The target is phenol acid carboxylase from leotiomyceta, possibly a single domain of it.

Target sequence: MFLSNSPPANPLPRFQTNTPLDSTFDKDIRDTHLIYDYDAQDADGRPEKWRYEMWFFSEDRIVYAIHGGPMSGRVNYQTATYQCIRPGELWQVNWLEETGTVCSLVYDIPRQKISTLISFSRGHWENPGAAHGDKRNPGDLARWRVLARFGKQNERFMLSEQADIVENFKGRGHLEPIKKDALTF

Starting minibinder sequence: LSRALEQLLELLEMLAESDDEFEKDAIAEVFADIAKKATDEDMEELKSLSPEKFEAMMDYIRRLARR

Computed backbone of the complex, before any changes:
């Protein structure tokens, strides 16, 4: 048994959030299914739409699929933190990907818009084809984890984009449901 | 260094450090994908910079291909 000769330093907080989930979550967010289009460009600089699909599954889970752009063909689910900026109007949703990519999404209900920061890990951004698939396939999950290990933390690609919501409904749509306590890493 | 060469060198280190067979398979898969896009000059420099780890990776990929 290997023990430290000194007490550990002051422990870090163990919480990811200390803000209670706003009581409007069930009305504003839960089971909401969004399809939204980013105004983007292809590799040659020609305009194209990148279509994304998000299902706010539960208090701590999202389920999504990517249909357009370089990350097309990626299907996932993740632990997420929801933050109510203004009830009925603005919510922020934050999560970490197995690729080391960090996402923060703002859902603007009155305007039906999405504003997203995607902080791509270097491996994810430079190898988008390797980031496709579905983590229910163990090979895909293992490959995504390799992408997380490239480069240094400050070699990220920071994408800040906005999208128009083109569909907004309740329910799973065509996405596969998950168990409420599904492991996400 | 080119982007491809940097990533290939990192993958050689990852393989050398891994104790998990499933992880090693994924490392080798990503290596093969990037190596297909690398230039001959990149591959020659990779061999030169890290000859023993390069051979370990090539041996691993050959074993993986036989499974």
């Amino acid at each position: 048994m290997f023990l430290s000769n000194s007490p550990p330093a002051n422990p870090l907080p163990r919480f990811q959030t200390n803000t209670p989930l706003d009581s409007t979550f069930d009305k504003d967010i839960r089971d909401t299914h969004l399809i939204y289009d980013y105004d983007a460009q292809d590799a040659d600089g020609r305009p194209e739409k990148w279509r994304y699909e998000m299902w706010f599954f539960s208090e701590d889970r999202i389920v999504y699929a990517i249909h357009g752009g370089p990350m097309s063909g990626r299907v996932n689910y993740q632990t997420a933190t929801y933050q109510c900026i203004r009830p009925g109007e603005l919510w922020q949703v934050n999560w970490l990907e197995e690729t080391g990519t960090v996402c923060s999404l703002v859902y603007d209900i009155p305007r039906q818009k999405i504003s997203t920061l995607i902080s791509f890990s270097r491996g994810h951004w430079e190898n988008p084809g390797a980031a496709h698939g579905d983590k229910r396939n163990p090979g895909d999950l293992a490959r995504w984890r390799v992408l997380a290990r490239f480069g240094k933390q400050n070699e990220r690609f920071m994408l800040s984009e906005q999208a128009d919501i083109v569909e907004n409904f309740k329910g799973r749509g065509h996405l596969e449901p998950i168990k409420k306590d599904a492991l996400t890493f | 260094l080119s982007r491809a060469l940097e990533q290939l060198l990192e993958l050689l280190e990852m393989l050398a450090e891994s104790d998990d067979e499933f992880e090693k398979d994924a490392i080798a898969e990503v290596f093969a994908d990037i190596a297909k896009k690398a230039t001959d000059e990149d591959m020659e420099e990779l061999k030169s910079l890290s000859p023993e780890k390069f051979e370990a990776m090539m041996d691993y990929i050959r074993r993986l291909a036989r499974r």

All structures and binding outcomes below came from a structure prediction model, and none was measured in an experiment.

## Mutant 1: binder positions 8 and 22

With L8F/F22I, the binder was predicted to bind more tightly than the starting design. Position 8, on the binder's first helix, made no lasting target contact as either Leu or Phe. On the second helix, the smaller Ile22 rested against the target's Pro138 just as Phe22 had. These contacts did not explain the gain, and neither edit was tested alone. The pair was carried forward as the template, the running best on which later mutants were built.

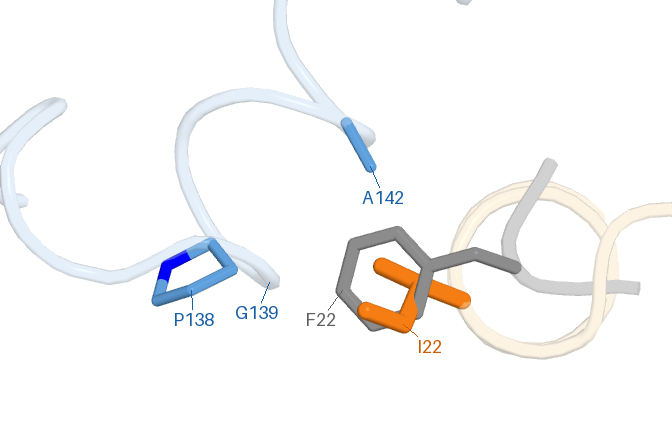
F22I beside the target's Pro138, Gly139 and Ala142, with the old side chain in gray, the new one in orange and target residues in blue. These views use one predicted model apiece and draw its polar contacts as dashes; the text follows the consensus of the predictions, so the two can differ.

## Mutant 2: binder positions 10 and 30

E10D/V30E made the binder far less likely to bind, by the model, which could no longer place it reliably. In the template, Glu10 lay against the target's Phe150 and hydrogen-bonded to the Gly151 backbone, while Val30 nestled among the target's Arg143, Val146 and Phe150. Burying a carboxylate in that largely nonpolar site was probably costly, although the shorter reach of Asp10 may also have mattered. Both edits were dropped.

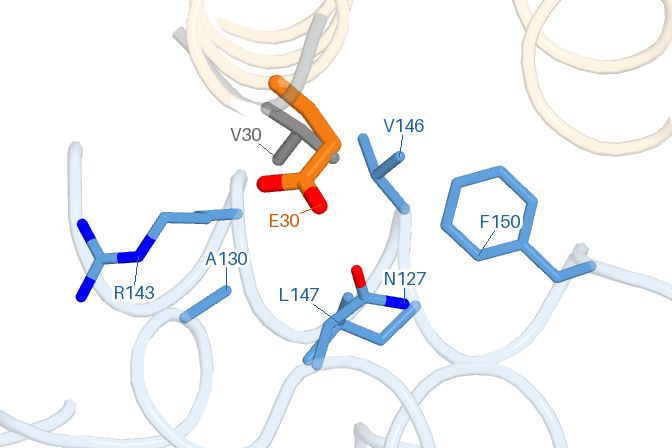
V30E among the target's Asn127, Ala130, Arg143, Val146, Leu147 and Phe150.

## Mutant 3: binder positions 6 and 11

Predicted affinity was about the same after E6Q/L11V. Gln6 replaced the salt bridge from Glu6 to the target's Arg122 with a hydrogen bond, and Val11 still met the target's Phe150 as Leu11 had. Contacts along the second helix also shifted, with Glu29 gaining a salt bridge to the target's Arg143 and Ile34 leaving Asn127. Both edits kept their partners, which may be why they were tolerated. The template was unchanged.

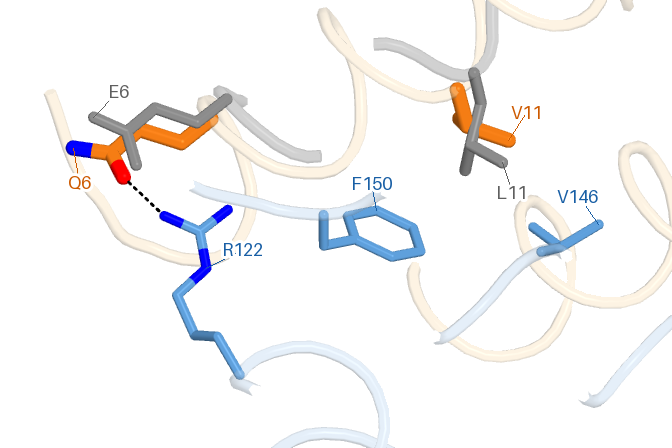
E6Q/L11V with the target's Arg122, Val146 and Phe150.

## Mutant 4: binder positions 7 and 10

The Q7T/E10F mutant was predicted to bind more weakly. On the first helix, Gln7 had hydrogen-bonded to the target's Glu126, whereas the shorter Thr7 bonded to Arg122. Phe10, with no polar group on its side chain, lost the bond from Glu10 to the Gly151 backbone. Both positions still touched the target's Phe150, but the binder's Glu23 lost its salt bridge to Arg149. The cost could not be assigned to either edit, and neither was kept.

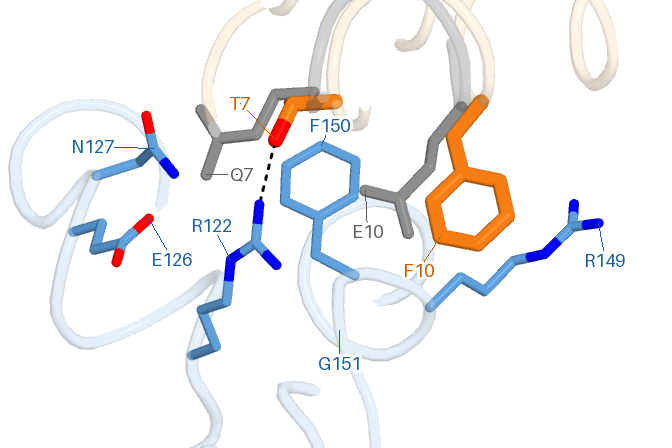
Q7T/E10F near the target's Arg122, Glu126, Asn127, Arg149, Phe150 and Gly151.

## Mutant 5: binder positions 7 and 10 again

Q7V/E10N was predicted to be harmless, though no better than the template. Val7 kept the contact with the target's Phe150 without bonding to Glu126. Asn10 left Phe150 and Gly151 and hydrogen-bonded to the target's Arg149 backbone, while the binder's Arg3 gained a backbone hydrogen bond with Arg122.

The Glu23 salt bridge disappeared here too, so its loss alone seemed not to explain the previous mutant. Keeping a polar side chain at position 10 may have made the difference. The template stayed as it was.

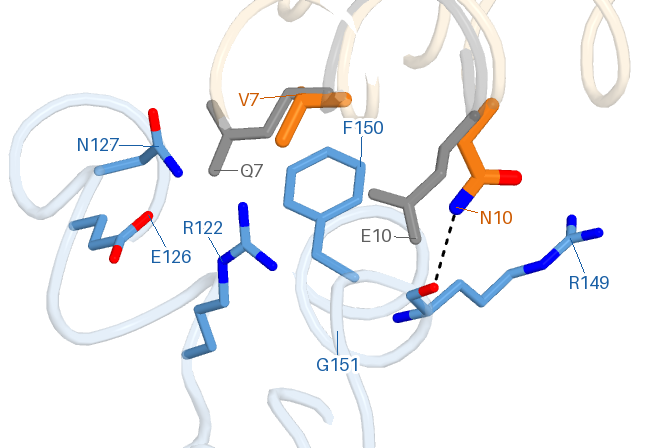
Q7V/E10N near the target's Arg122, Glu126, Asn127, Arg149, Phe150 and Gly151.

## Mutant 6: binder position 26

A26D was predicted to be very harmful, leaving no dependable binding arrangement. The methyl group of Ala26, on the second helix, had fitted against the target's Ala142 and Arg143. An acid might seem a good partner for that arginine, but Asp probably added bulk and a poorly solvated charge where the helices came close. Ala26 was retained.

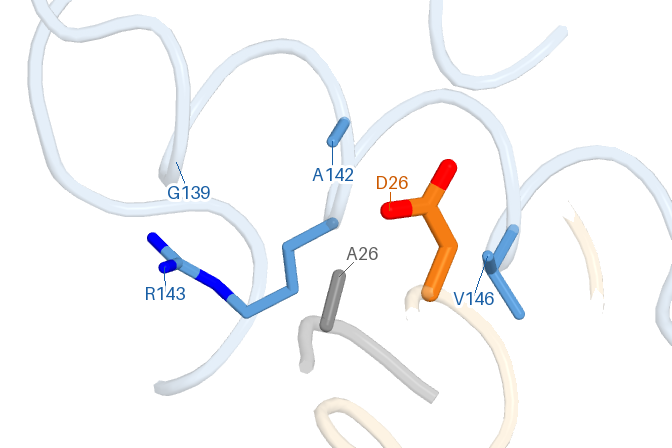
A26D facing the target's Gly139, Ala142, Arg143 and Val146.

## Mutant 7: binder position 26 again

Predicted affinity fell sharply with A26V, and the model again found no trustworthy placement. Because Val is uncharged, charge could not account for both results at this position. The simpler inference was that the space against the target's Ala142 and Arg143 held little more than a methyl group. Both replacements also favor a helix less than Ala does. The edit was discarded.

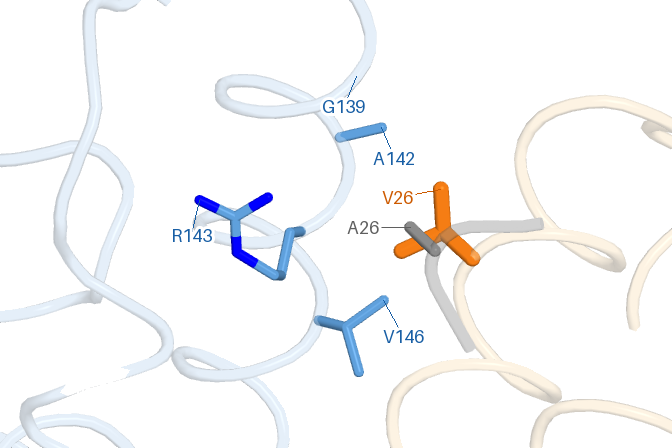
A26V facing the target's Gly139, Ala142, Arg143 and Val146.

## Mutant 8: binder positions 17 and 29

E17A/E29Q left predicted affinity essentially unchanged. Glu17, on the first helix, had only grazed the target's Arg149, and Ala17 made no lasting contact. On the second helix, Gln29 brushed the target's Arg143 as lightly as Glu29 had. These acids apparently contributed little in this template, despite the arginines nearby. The edits were not carried forward.

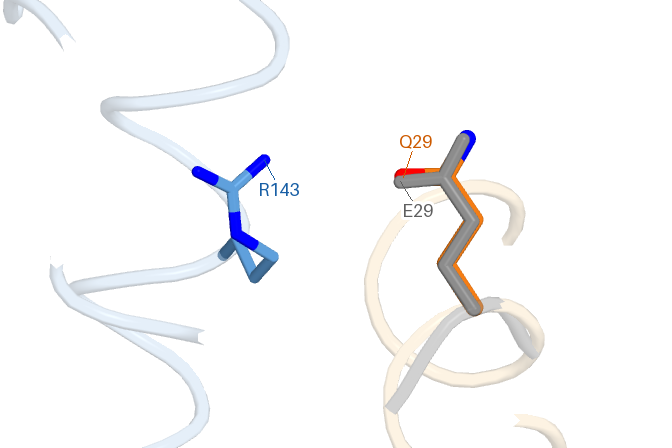
E29Q beside the target's Arg143.

## Mutant 9: binder position 37

K37R made the binder more likely to bind, by the model. Lys37, on the second helix, had no steady partner on the target, whereas Arg37 hydrogen-bonded to Asn127. The charge was the same, so the gain probably came from the longer reach and broader hydrogen-bonding surface of the guanidinium group. This mutant became the template.

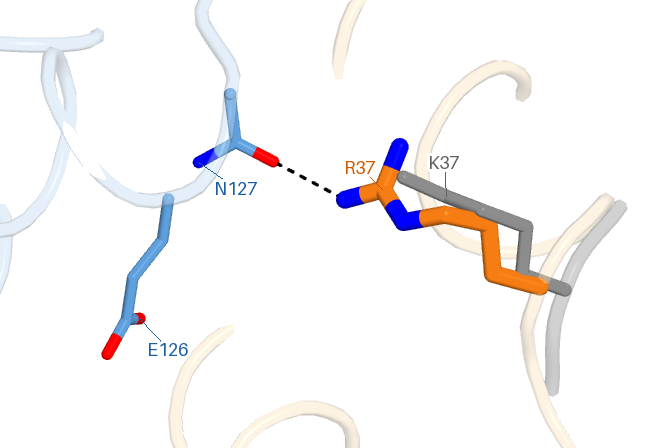
K37R near the target's Glu126 and Asn127.

## Mutant 10: binder position 3

The R3M mutant was predicted to bind about as tightly as the template. Arg3, near the start of the first helix, had formed a salt bridge with the target's Glu126, and Met3 lay against the same residue without a charge. Either the salt bridge was worth little or the nonpolar contact made up for it. Arg3 stayed.

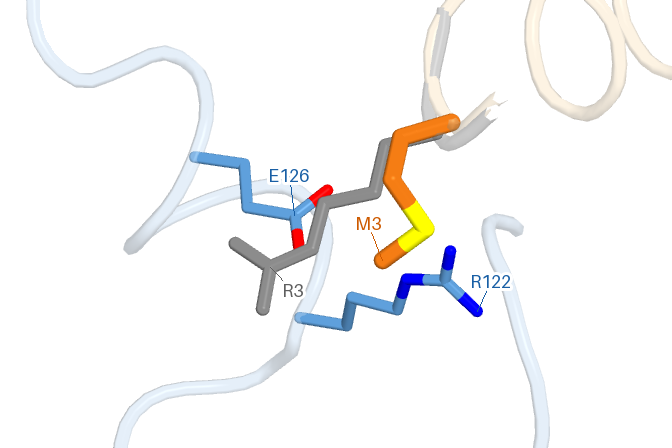
R3M with the target's Arg122 and Glu126.

## Mutant 11: binder positions 45 and 55

E45Q/E55D was predicted to be neutral. These positions, on the binder's third and fourth helices, had no steady contact with the target before or after. Conservative edits away from the interface presumably had little to act on, and the template was left alone.

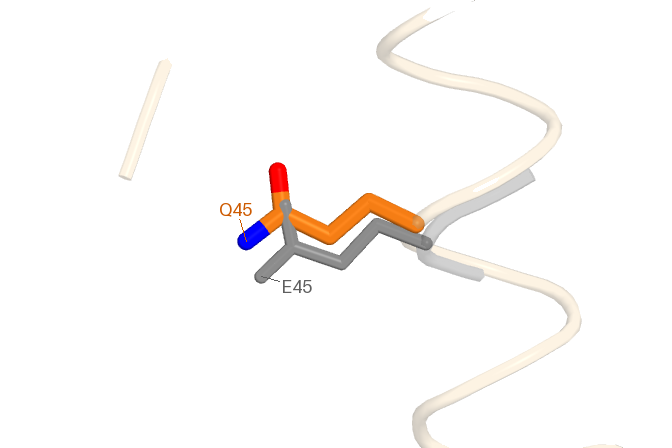
E45Q, with no target residue close enough to be drawn.

## Mutant 12: binder position 30

With V30Y, the binder was predicted to bind far more weakly. Tyr30 kept the contacts of Val30 with the target's Arg143, Val146 and Phe150, reached Ala130 and Leu147 as well, and hydrogen-bonded to the Arg143 backbone. The binder's Glu17 also gained a salt bridge to Arg149.

However, the binder's Gln7 lost its bond to Glu126, Ala26 came away from Arg143, and Ile34 came away from Asn127. The large ring seemed to have won its own contacts by wedging the surrounding interface out of position. Val30 was retained.

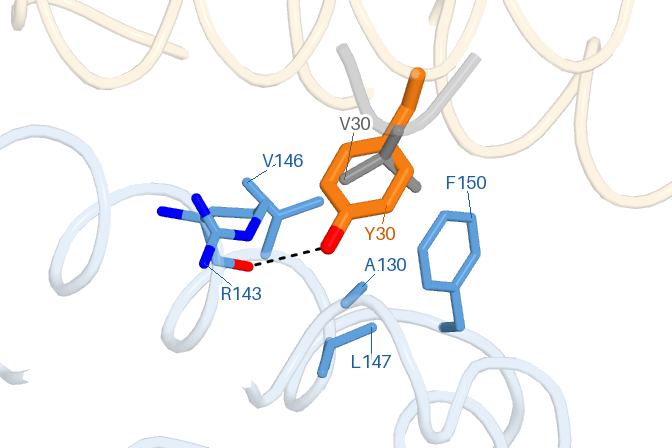
V30Y among the target's Ala130, Arg143, Val146, Leu147 and Phe150.

## Mutant 13: binder position 23

Predicted affinity decreased with E23L. Glu23, early in the second helix, had formed a salt bridge with the target's Arg149, while Leu23 only skimmed Val146 and Arg149. So light a nonpolar contact was probably a poor exchange for the charge pair, even though mutant 5 had tolerated losing that bridge amid other changes. The edit was not kept.

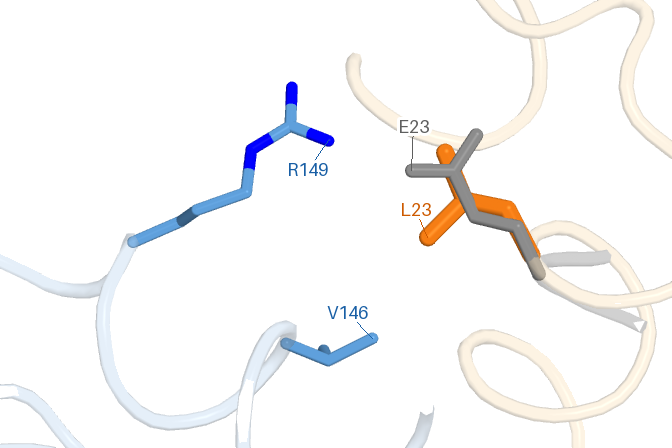
E23L near the target's Val146 and Arg149.

## Mutant 14: binder positions 3 and 30

R3L/V30A was far less likely to bind, by the model, and had no reliable position on the target. Leu3 could not form the salt bridge to the target's Glu126, and Ala30 offered less to fill the space among Arg143, Val146 and Phe150. Since Met had been tolerated at position 3, an underfilled site at position 30 was the likelier cause, although neither edit was tested alone. Both were dropped.

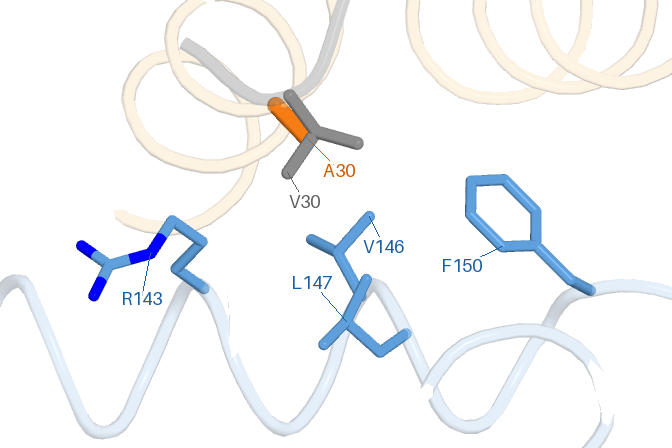
V30A among the target's Arg143, Val146, Leu147 and Phe150.

## Mutant 15: binder position 7

Q7Y was predicted to be helpful. Gln7 had touched the target's Phe150 and hydrogen-bonded to Glu126 and Asn127. Tyr7 gave up Asn127 but kept the other two interactions, and also lay against Glu126. Nearby, the binder's Arg3 settled against Arg122, while Glu10 lost its bond to the Gly151 backbone. Tyrosine probably suited this mixed surface by offering both a broad ring and a hydroxyl group. The edit was kept.

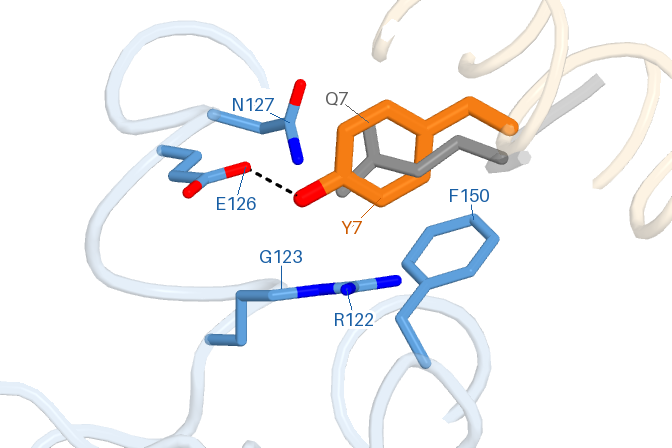
Q7Y among the target's Arg122, Gly123, Glu126, Asn127 and Phe150.

## The final design and the target's preferences

The best design carried Q7Y/L8F/F22I/K37R. It was predicted to bind far more tightly than the starting design, with a confidently modelled interface.

Final sequence: LSRALEYFLELLEMLAESDDEIEKDAIAEVFADIAKRATDEDMEELKSLSPEKFEAMMDYIRRLARR

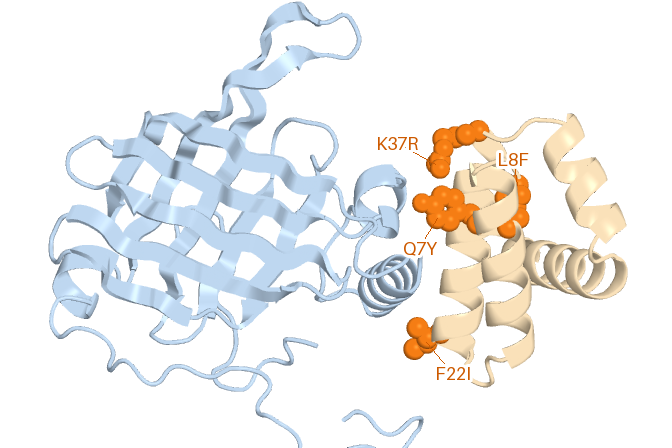
The whole final complex, with the target in pale blue, the binder in pale orange and the side chains that differ from the start as orange spheres.

The predictions favored a close nonpolar fit by the binder's first two helices. Its Tyr7, Glu10, Leu11, Met14 and Val30 surrounded the target's Phe150, and Ala26 sat against Ala142 and Arg143. Positions 26 and 30 appeared the least forgiving. Ala was preferred at 26, where Asp and Val are best avoided. A medium-sized nonpolar side chain suited 30, where Tyr was predicted to be very harmful, as were Glu and Ala within double mutants.

Around that core, the predictions favored Tyr at binder position 7 for the target's Glu126 and Phe150, Arg at 37 for Asn127, and an acid at 23 for Arg149. A polar side chain looked the safer choice at 10. The charges at 3, 6, 17 and 29 seemed more negotiable, and Phe8 and Ile22 were supported only as a pair. Overall, the model favored keeping Ala26 and Val30 and seeking gains at the edge of the interface, with side chains that reached the target without disturbing the core.